# Nanobody interface on a DUF2470 domain-containing protein

The target was a DUF2470 domain-containing protein from Micrococcales.

Target sequence: MFEPPDDVVAFIADYMNETHQDALAEIAVAHGASARSARIVGMSGAVLTLAVIDAGGARQDVDIPWPAPLSAREDIRRHLQEMQEEARFGRS

Starting nanobody, numbered straight along the chain: EVQLVESGGGLVQAGGSLRLSCVASGIGGFYPIMAWYRQPPGNERDWVATIQHRGLDYADSVKGRFTVSRDNAKNTLYLQMNSLEPEDTATYYCWDGMDEIWGQGTLVTVSS

A model of the two together, with the target as the first chain:
Amino acid sequence: MFEPPDDVVAFIADYMNETHQDALAEIAVAHGASARSARIVGMSGAVLTLAVIDAGGARQDVDIPWPAPLSAREDIRRHLQEMQEEARFGRS
Amino acid sequence: EVQLVESGGGLVQAGGSLRLSCVASGIGGFYPIMAWYRQPPGNERDWVATIQHRGLDYADSVKGRFTVSRDNAKNTLYLQMNSLEPEDTATYYCWDGMDEIWGQGTLVTVSS
């Protein structure tokens, strides 16, 4: 299992949190969170961790399993894209 | 998978201008950092310019002459090259920094 280094996690989180907040909220909602907004606060080889704010302003951190455990750095972008597409459109 | 395809290279006279394009194909639009590099004939690949969500950066040798930009709706990276010099002759490569993927390159030849 590939464990992303801290600097890789920080870089991806900074980018996604700045420019793709809607995708993160969609992913959180698809995994059962009551998310008005979501931000990446961590990731491991097994899970993406989102800080979720609900409509009432309550915050919780949720661990969302990757579609498969990370095996390489390239899996991070692929899994984020897959999770966002699944959340938005589902599988046909 | 992300694939990068550069275009716009060619033969140009010194002092001329050329615009290179790099089209990224892939699922979604998650491209946190992209860059242009160039490889002069018989030499190592040199960094030219970087674009990321928080800013732009340029090699000293191209500052003021080259401009990098991005059209996120088209997943396309551009390099506008002005005031070209024979020393700018190289194969120009687009690079995706998230997965460290290279394009195939496009040849720019600047004649004196």

Every structure and every outcome here was computed by a structure prediction model; nothing was measured in an assay, so real binding remains unknown.

## CDR1 tip, Phe30 to Ile33

The first mutant, Phe30Leu/Pro32Gly, altered two CDR1 residues of the starting nanobody, which served as the parent. Phe30 lay against the target's Met16, His20, Arg77, Leu80 and Gln81, and its backbone hydrogen-bonded to Arg77. Pro32 sat against the target's Phe11 and Tyr15. The predicted affinity of the mutant, set against the parent, came out far behind. The model could not settle on a placement for it, so no new contacts can be read. Both replacements gave up nonpolar bulk, which may have contributed, but the pair was not separated.

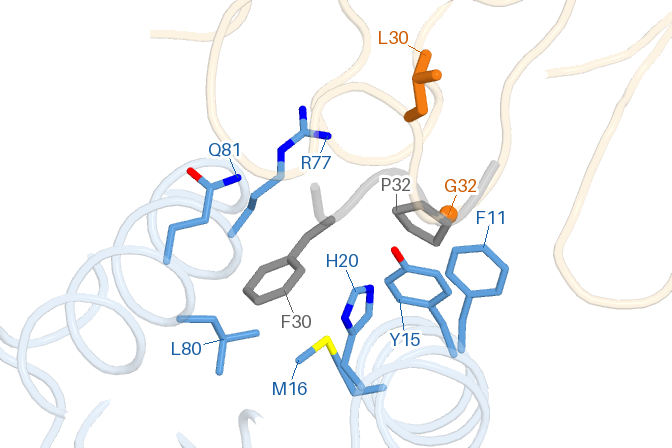
Close-up of Phe30Leu/Pro32Gly laid onto the parent's pose, with the old side chains gray, the new ones orange and target residues including Phe11, Tyr15, Met16 and Leu80 blue. These views use one predicted model apiece and draw its polar contacts as dashes; the discussion ignores those that don't recur across predictions.

The next mutant, Ile33Tyr/Arg54His, paired CDR1 with CDR2. In the parent, Ile33 rested on the target's Phe11, while Arg54 formed salt bridges with the target's Asp14 and Glu18. Binding to the target probably deteriorated, and by a wide margin. The complex was no longer modelled with confidence. Histidine carries a full positive charge less reliably than arginine, which may have weakened the pairing with the two acids, though Ile33Tyr could equally have been at fault.

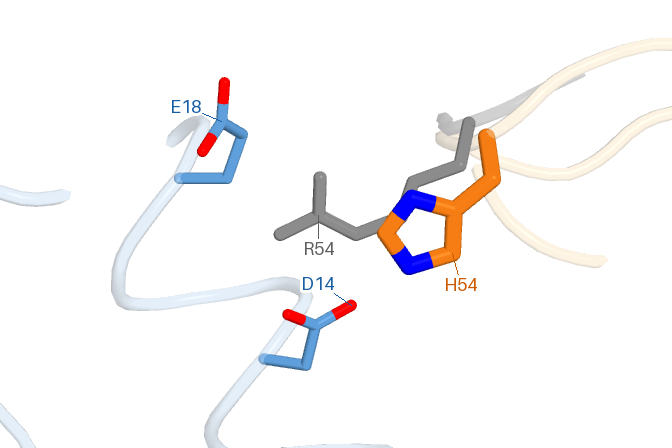
Close-up of Arg54His laid onto the parent's pose, with the target's Asp14 and Glu18.

Phe30Tyr/Pro32Asp/Arg54Tyr returned to three of these positions in the same parent. Phe30 covered the nonpolar patch around Met16 and Leu80, Pro32 touched Phe11 and Tyr15, and Arg54 paired with Asp14 and Glu18. Our model estimated that the triple replacement greatly diminished binding. Again it gave no dependable pose. Arg54Tyr removed a positive charge facing two acids, and Pro32Asp put a negative charge beside aromatic residues. Either could plausibly have hurt, but the result does not say which mattered.

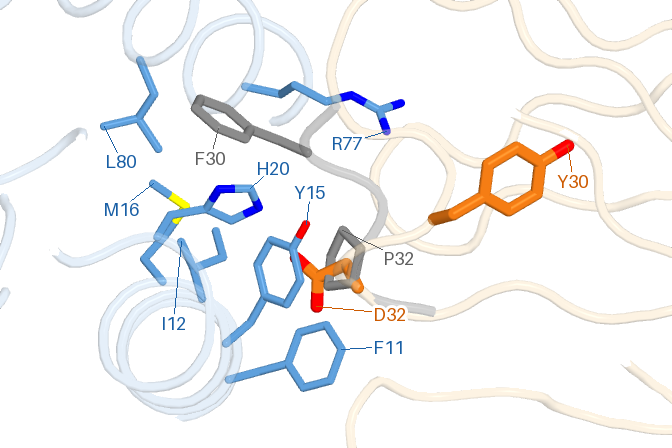
Close-up of Phe30Tyr/Pro32Asp laid onto the parent's pose, with target residues including Phe11, Tyr15, Met16 and Leu80.

## CDR2 around His53

Gly28Asp/His53Gly changed one residue in CDR1 and one in CDR2. Gly28 only grazed the target's Gln81. His53 was busier: it hydrogen-bonded to the target's Asp14 and lay against Asp14, Tyr15, Glu18 and Thr19. The predicted effect on target engagement was a large reduction relative to the parent. The mutant had no trustworthy placement. Glycine has no side chain with which to replace the histidine's contacts, a likely part of the loss, while the share due to Gly28Asp stayed unknown.

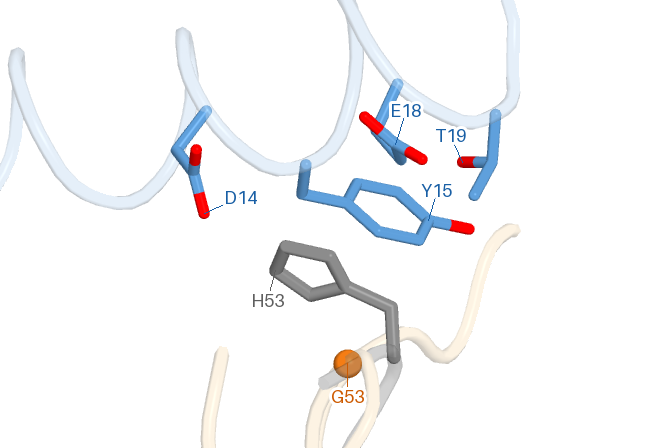
Close-up of His53Gly laid onto the parent's pose, with the target's Asp14, Tyr15, Glu18 and Thr19.

Gln52Met/His53Met placed two methionines side by side in CDR2. Gln52 made only slight contact with the target's Phe11, and His53 held the same contacts as before. The predicted affinity of this mutant, set against the parent, came out far behind. The modelled complex was too uncertain to show what the methionines touched. Methionine can fill space but cannot hydrogen-bond to Asp14 as histidine did, which may explain some of the drop.

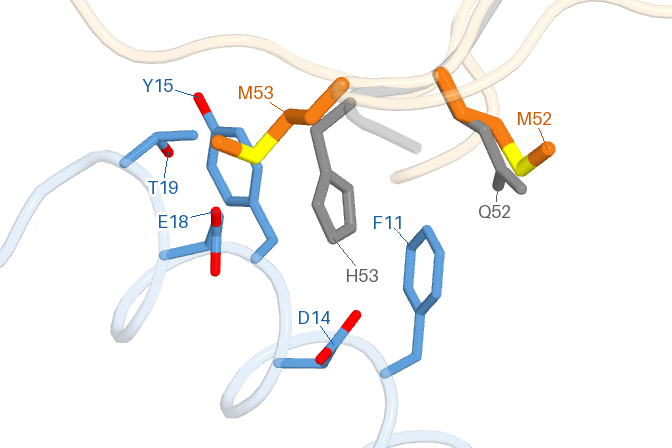
Close-up of Gln52Met/His53Met laid onto the parent's pose, with the target's Phe11, Asp14, Tyr15, Glu18 and Thr19.

## Glycines in CDR1 and CDR3

Gly29Leu/Pro32Gly exchanged a small residue for a bulky one and, three positions on, did the reverse. Gly29 gave a backbone hydrogen bond to the target's Tyr15, and Pro32 sat on Phe11 and Tyr15. Binding to the target probably deteriorated, again strongly. No reliable arrangement emerged. Leucine may have been too large for position 29, but Pro32Gly changed at the same time and the two effects cannot be divided.

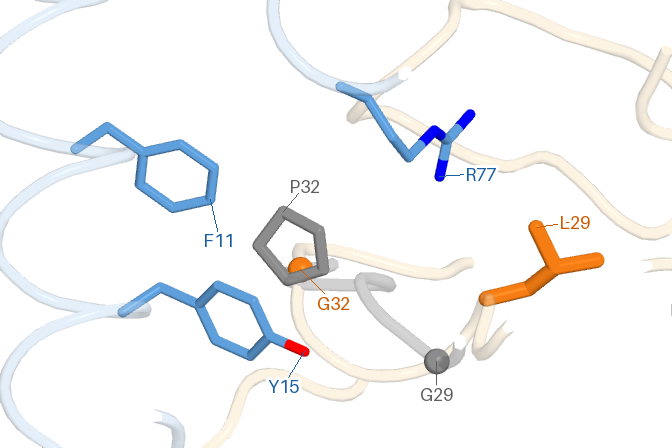
Close-up of Gly29Leu/Pro32Gly laid onto the parent's pose, with the target's Phe11, Tyr15 and Arg77.

Gly29Asn/Gly97Asp replaced a glycine in each of two loops. Both glycines worked through their backbones, Gly29 hydrogen-bonding to the target's Tyr15 and Gly97 to the target's Arg73. Our model estimated that the pair greatly diminished binding. The pose became unreliable. An aspartate near Arg73 might look favorable on charge alone, so the added side chains may instead have disturbed the backbone contacts; this is only a guess.

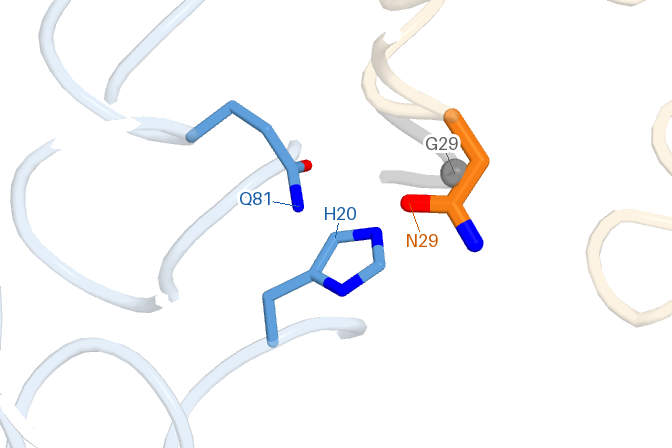
Close-up of Gly29Asn, with the target's His20 and Gln81.

## CDR1, positions 28 to 33

Gly28Thr/Pro32Gly/Ile33Pro remodelled CDR1 in the starting nanobody. Gly28 scarcely met Gln81, Pro32 lay against Phe11 and Tyr15, and Ile33 touched Phe11. The predicted effect on target engagement was an improvement relative to the parent. Thr28 now hydrogen-bonded to Gln81 through both backbone and side chain, and Pro33 covered Phe11 and Tyr15, while Gly32 made only light contact. Pro33 probably took over the nonpolar role given up by Pro32. Backbone bonds from Ile27 and Gly29 and the His53 bond to Asp14 were lost, so the gain was not simply additive. All three replacements were carried forward in the new parent.

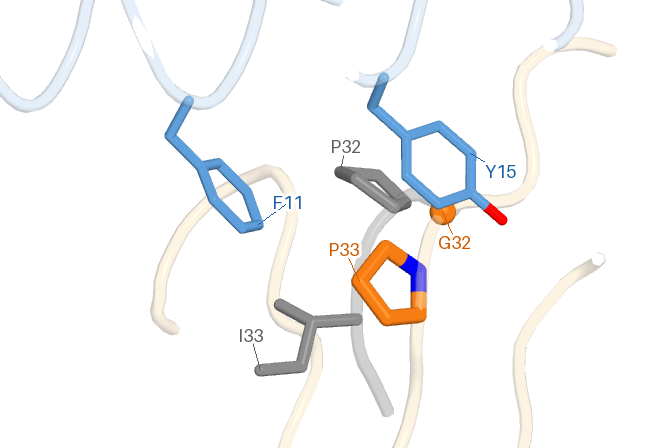
Close-up of Pro32Gly/Ile33Pro, with the target's Phe11 and Tyr15.

Thr28Gly/Pro33Val was made in that parent. Thr28 held Gln81 by backbone and side-chain hydrogen bonds, and Pro33 rested on Phe11 and Tyr15. The predicted affinity of the mutant, set against the parent, came out far behind. Confidence in the pose disappeared. Glycine removed the side chain that had bonded to Gln81, a probable cost, but valine is also nonpolar and its part in the result remained unclear.

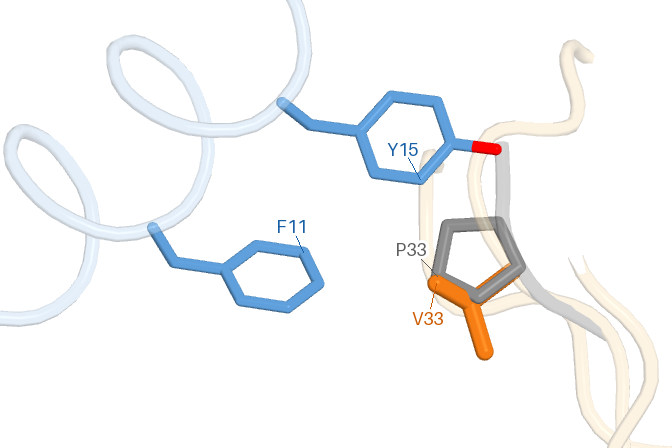
Close-up of Pro33Val laid onto the parent's pose, with the target's Phe11 and Tyr15.

## CDR1 position 32 and CDR3 position 100

Gly32Leu/Glu100Asp joined a larger CDR1 residue to a shorter CDR3 acid. Gly32 lightly touched Tyr15 and Arg77, while Glu100 lay against the target's Arg73 and formed a salt bridge with it. Binding to the target probably deteriorated, though less drastically than in the mutant before it. Leu32 gained a backbone hydrogen bond to Tyr15. Asp100 stayed against Arg73 without the salt bridge, perhaps because its side chain is shorter. Phe30 also lost its contacts with Ala23 and Gln84 and its backbone bond to Arg77, so the setback had several possible sources.

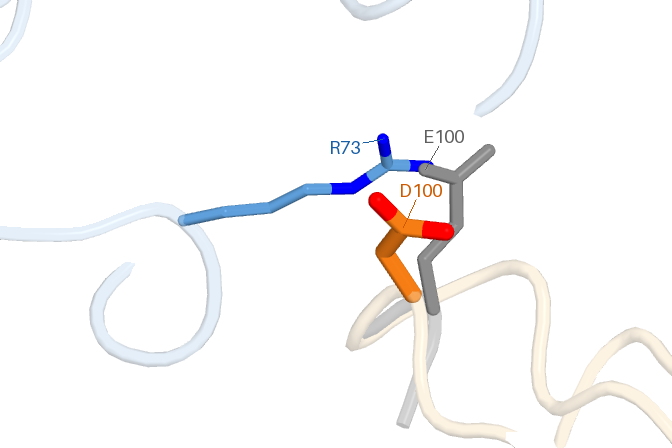
Close-up of Glu100Asp, with the target's Arg73.

## CDR1 position 29 and CDR2 position 55

Gly29Thr/Gly55Ser introduced two small polar residues. Gly29 just reached His20 and Gln81, and Gly55 had no lasting contact with the target. Our model estimated that the pair boosted binding. Thr29 hydrogen-bonded to Gln84 and lay against it, which suits a small polar side chain beside a polar residue. Ser55 still made no steady contact. Tyr31 gained contact with His20, whereas His53 lost Tyr15 and Arg54 lost its salt bridge to Glu18. Thr29 is the likelier contributor, but it was not tested alone. Both replacements joined the parent.

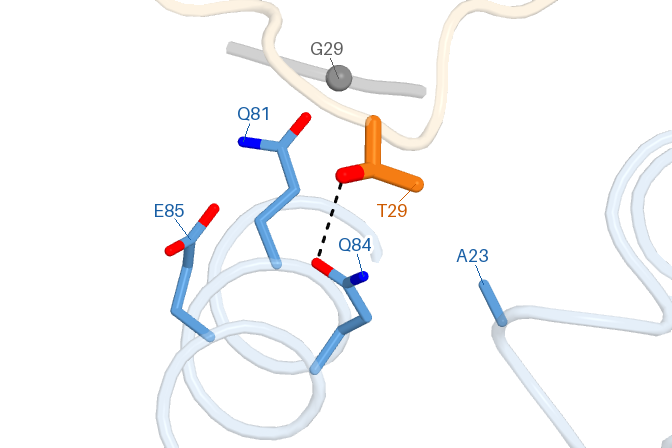
Close-up of Gly29Thr, with the target's Ala23, Gln81, Gln84 and Glu85.

## CDR1 position 31 and the acids of CDR3

Tyr31Glu/Asp99Trp changed a residue in each loop. Tyr31 lay against the target's Thr19 and His20 and gave His20 a backbone hydrogen bond. Asp99 touched Glu74 and formed a salt bridge with Arg77. The predicted effect on target engagement was a severe reduction relative to the parent. The mutant could not be placed with assurance. Tryptophan has no negative charge to offer Arg77, which probably mattered, although Tyr31Glu was never separated from it.

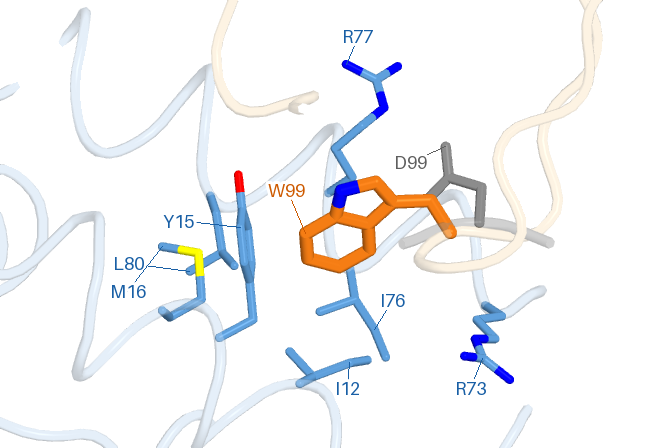
Close-up of Asp99Trp, with target residues including Ile12, Tyr15, Arg73, Arg77 and Leu80.

Ile27Leu/Tyr31Leu/Glu100Asp combined two CDR1 changes with the shorter acid in CDR3. Ile27 sat against Arg77, Tyr31 met Thr19 and His20, and Glu100 held Arg73 by contact and charge. The predicted affinity of this mutant, set against the parent, came out about even, so the parent was kept. Leu31 and Gly32 now made backbone hydrogen bonds, to Tyr15 and Arg77 and to Tyr15 respectively. Against that, Leu27 only brushed Gln81, Asp100 lost the salt bridge, and other CDR1 bonds to Gln81 and Gln84 vanished. The gains and losses may have offset each other.

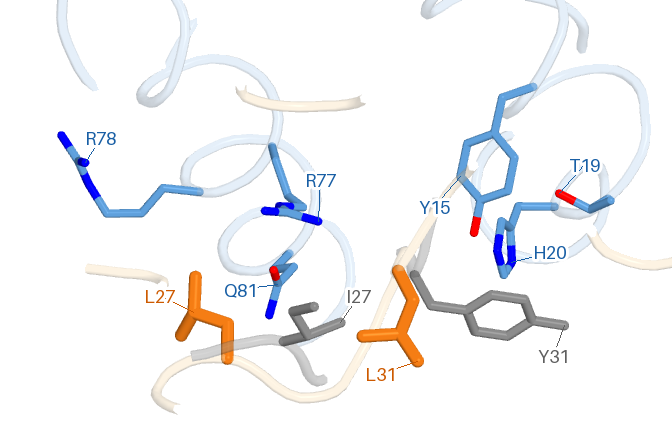
Close-up of Ile27Leu/Tyr31Leu, with target residues including Tyr15, Thr19, His20, Arg77 and Gln81.

Tyr31Met/Glu100Asp left Ile27 in place. Tyr31 again began on Thr19 and His20, and Glu100 on Arg73. Binding to the target probably improved. The backbone of Met31 bonded to Tyr15 and Arg77, and Gly32 bonded to Tyr15 in the same way. Asp100 kept its contact with Arg73 but not the salt bridge, and Thr29 lost Gln84. These changes closely resembled those of the leucine mutant, so the contacts do not explain why this one ranked higher. Met31 and Asp100 were carried forward.

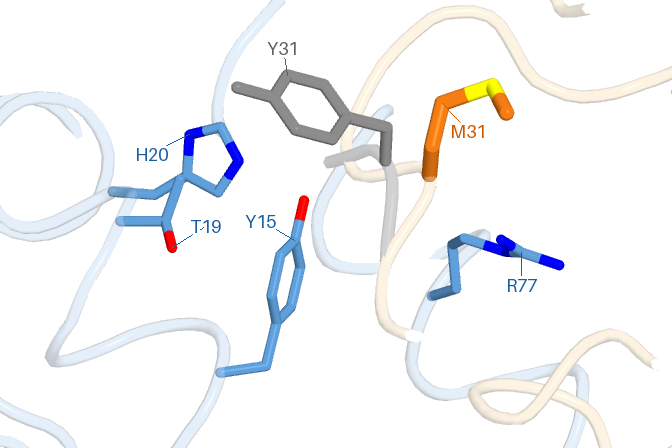
Close-up of Tyr31Met, with the target's Tyr15, Thr19, His20 and Arg77.

## CDR1 and CDR2 edges, with Gly97

Gly26Asp/Gly97Glu put acids in place of two glycines. Gly26 hardly touched Gln81, while the backbone of Gly97 hydrogen-bonded to Arg73. Our model estimated that the pair greatly diminished binding. It offered no firm pose. As with Gly97Asp, a possible attraction between the new acid and Arg73 did not rescue the design; added size at this glycine may have been unwelcome, but Gly26Asp confounds that reading.

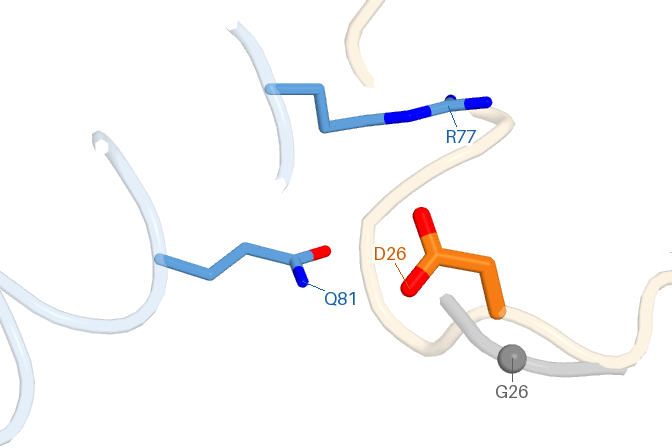
Close-up of Gly26Asp laid onto the parent's pose, with the target's Arg77 and Gln81.

Met31Thr/Pro33Ile/Gln52Arg spread three replacements over CDR1 and CDR2. Met31 made backbone bonds to Tyr15 and Arg77, Pro33 lay on Phe11 and Tyr15, and Gln52 skimmed Glu18. The predicted effect on target engagement was a large reduction relative to the parent. The binding arrangement was left unresolved. Arginine near Glu18 would not look harmful on charge alone, so the contacts offer no clear explanation.

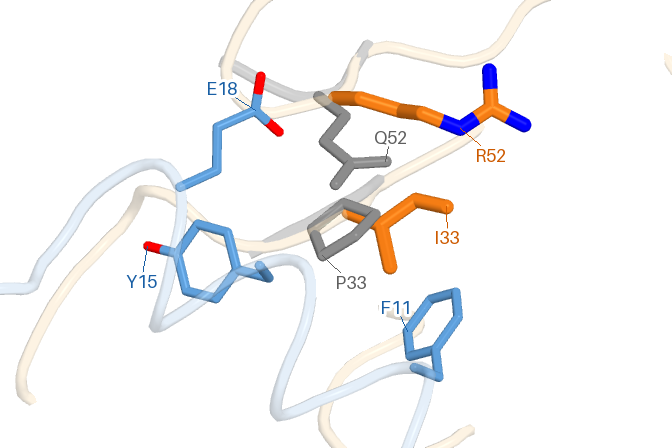
Close-up of Pro33Ile/Gln52Arg laid onto the parent's pose, with the target's Phe11, Tyr15 and Glu18.

Thr29Tyr/Gln52Leu tested a large aromatic residue at position 29. Thr29 touched Gln81 and bonded to it through the backbone; Gln52 had only a passing contact with Glu18. The predicted affinity of the mutant, set against the parent, came out behind. Tyr29 kept Gln81 and added contact and a hydrogen bond with Glu85, but Leu52 had no steady contact and Met31 lost its backbone bond to Tyr15. The extra reach evidently did not compensate, perhaps because the larger ring shifted neighboring contacts.

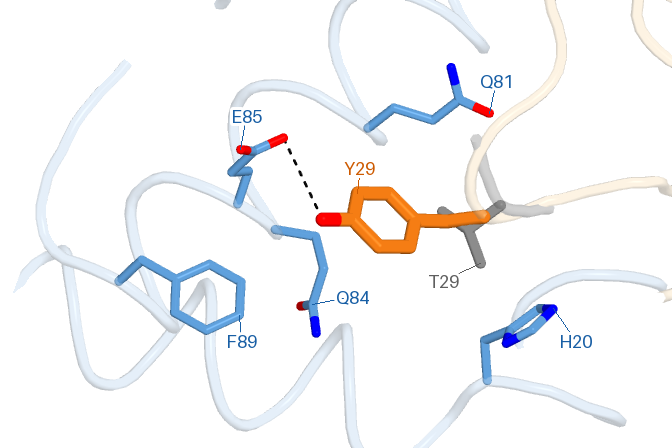
Close-up of Thr29Tyr, with the target's His20, Gln81, Gln84, Glu85 and Phe89.

## Phe30 with CDR3 and position 32

Phe30Leu/Gly97Ala/Asp99Val altered three working positions. Phe30 now covered Met16, His20, Ala23, Arg77, Leu80, Gln81 and Gln84, with a backbone bond to Arg77. Gly97 bonded to Arg73 through its backbone, and Asp99 paired with Arg77 while touching Glu74. Binding to the target probably deteriorated by a wide margin. Leu30 lost Ala23 and Gln84, and its backbone bonded to Gln81 instead of Arg77. Ala97 kept the Arg73 bond and touched Phe11. Val99 kept Glu74 but, being uncharged, lost the salt bridge, a likely contributor to the drop.

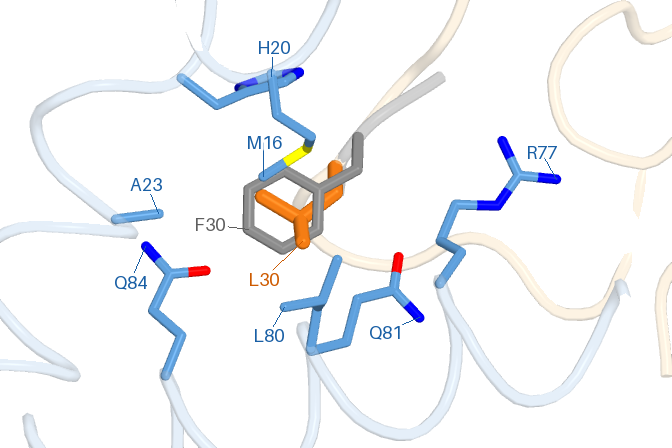
Close-up of Phe30Leu, with target residues including Met16, His20, Ala23, Arg77, Leu80 and Gln84.

Phe30Glu/Gly32Leu placed an acid at the aromatic position and bulk at the nearby glycine. Phe30 had the same broad contacts, and Gly32 gave Tyr15 a backbone hydrogen bond. Our model estimated that the pair greatly diminished binding. No contacts could be assigned with confidence. A charged glutamate is poorly suited to nonpolar Met16 and Leu80, a probable reason for at least part of the loss.

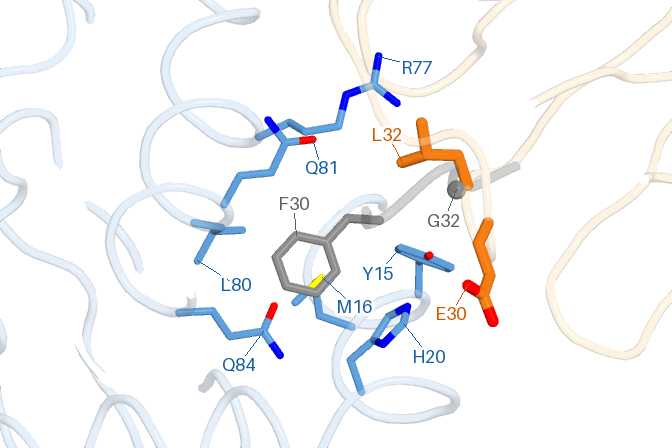
Close-up of Phe30Glu/Gly32Leu laid onto the parent's pose, with target residues including Tyr15, Met16, His20, Arg77 and Leu80.

## The resulting complex

The best-ranked design was therefore the Tyr31Met/Glu100Asp mutant, which also carried Gly28Thr, Pro32Gly, Ile33Pro, Gly29Thr and Gly55Ser. Its predicted binding was far better than that of the starting nanobody, and its interface was modelled with confidence.

Final nanobody: EVQLVESGGGLVQAGGSLRLSCVASGITTFMGPMAWYRQPPGNERDWVATIQHRSLDYADSVKGRFTVSRDNAKNTLYLQMNSLEPEDTATYYCWDGMDDIWGQGTLVTVSS

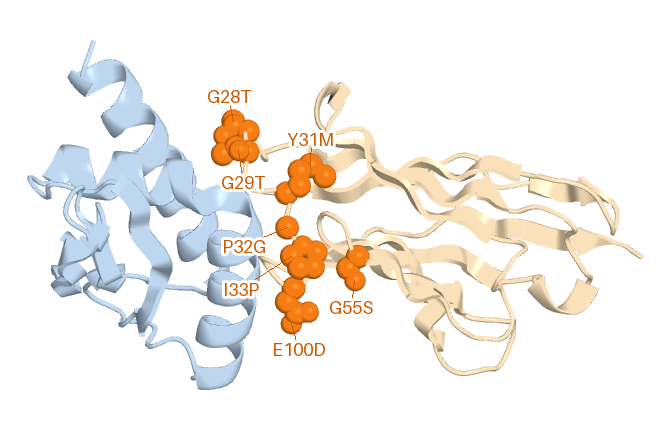
The whole final complex, with the target pale blue, the nanobody pale orange and the side chains that differ from the start shown as orange spheres.

## What this target wants from a binder

The predictions favor a large, nonpolar aromatic residue at binder position 30, set against the target's Met16, His20, Ala23 and Leu80. Leucine, tyrosine and glutamate there all appeared in much weaker mutants, though always with other changes. Proline at 33 is favored against Phe11 and Tyr15; isoleucine also served in the start, but mutants that replaced the proline fell far behind.

Small polar threonines at 28 and 29 suit the neighborhood of Gln81 and Gln84. Bulk at 29 is best avoided. Glycine at 32 worked alongside Pro33, but not in the two mutants that lacked it. Methionine at 31 is favored, although its listed contacts come from the backbone and do not explain the preference.

In CDR3, the predictions favor acids at 96 and 99 to pair with Arg77; position 96 was never varied, and both uncharged replacements at 99 came in poor combinations. Gly97 is best kept, since every replacement there accompanied a large loss. At 100, aspartate was part of the best design, but also of a weaker and an equal one, so its own value is unsettled.

In CDR2, caution is advised at 52, 53 and 54: every change tried there accompanied a loss, but none was isolated. Above all, the predictions warn against judging a replacement by added contacts alone, as Thr29Tyr showed.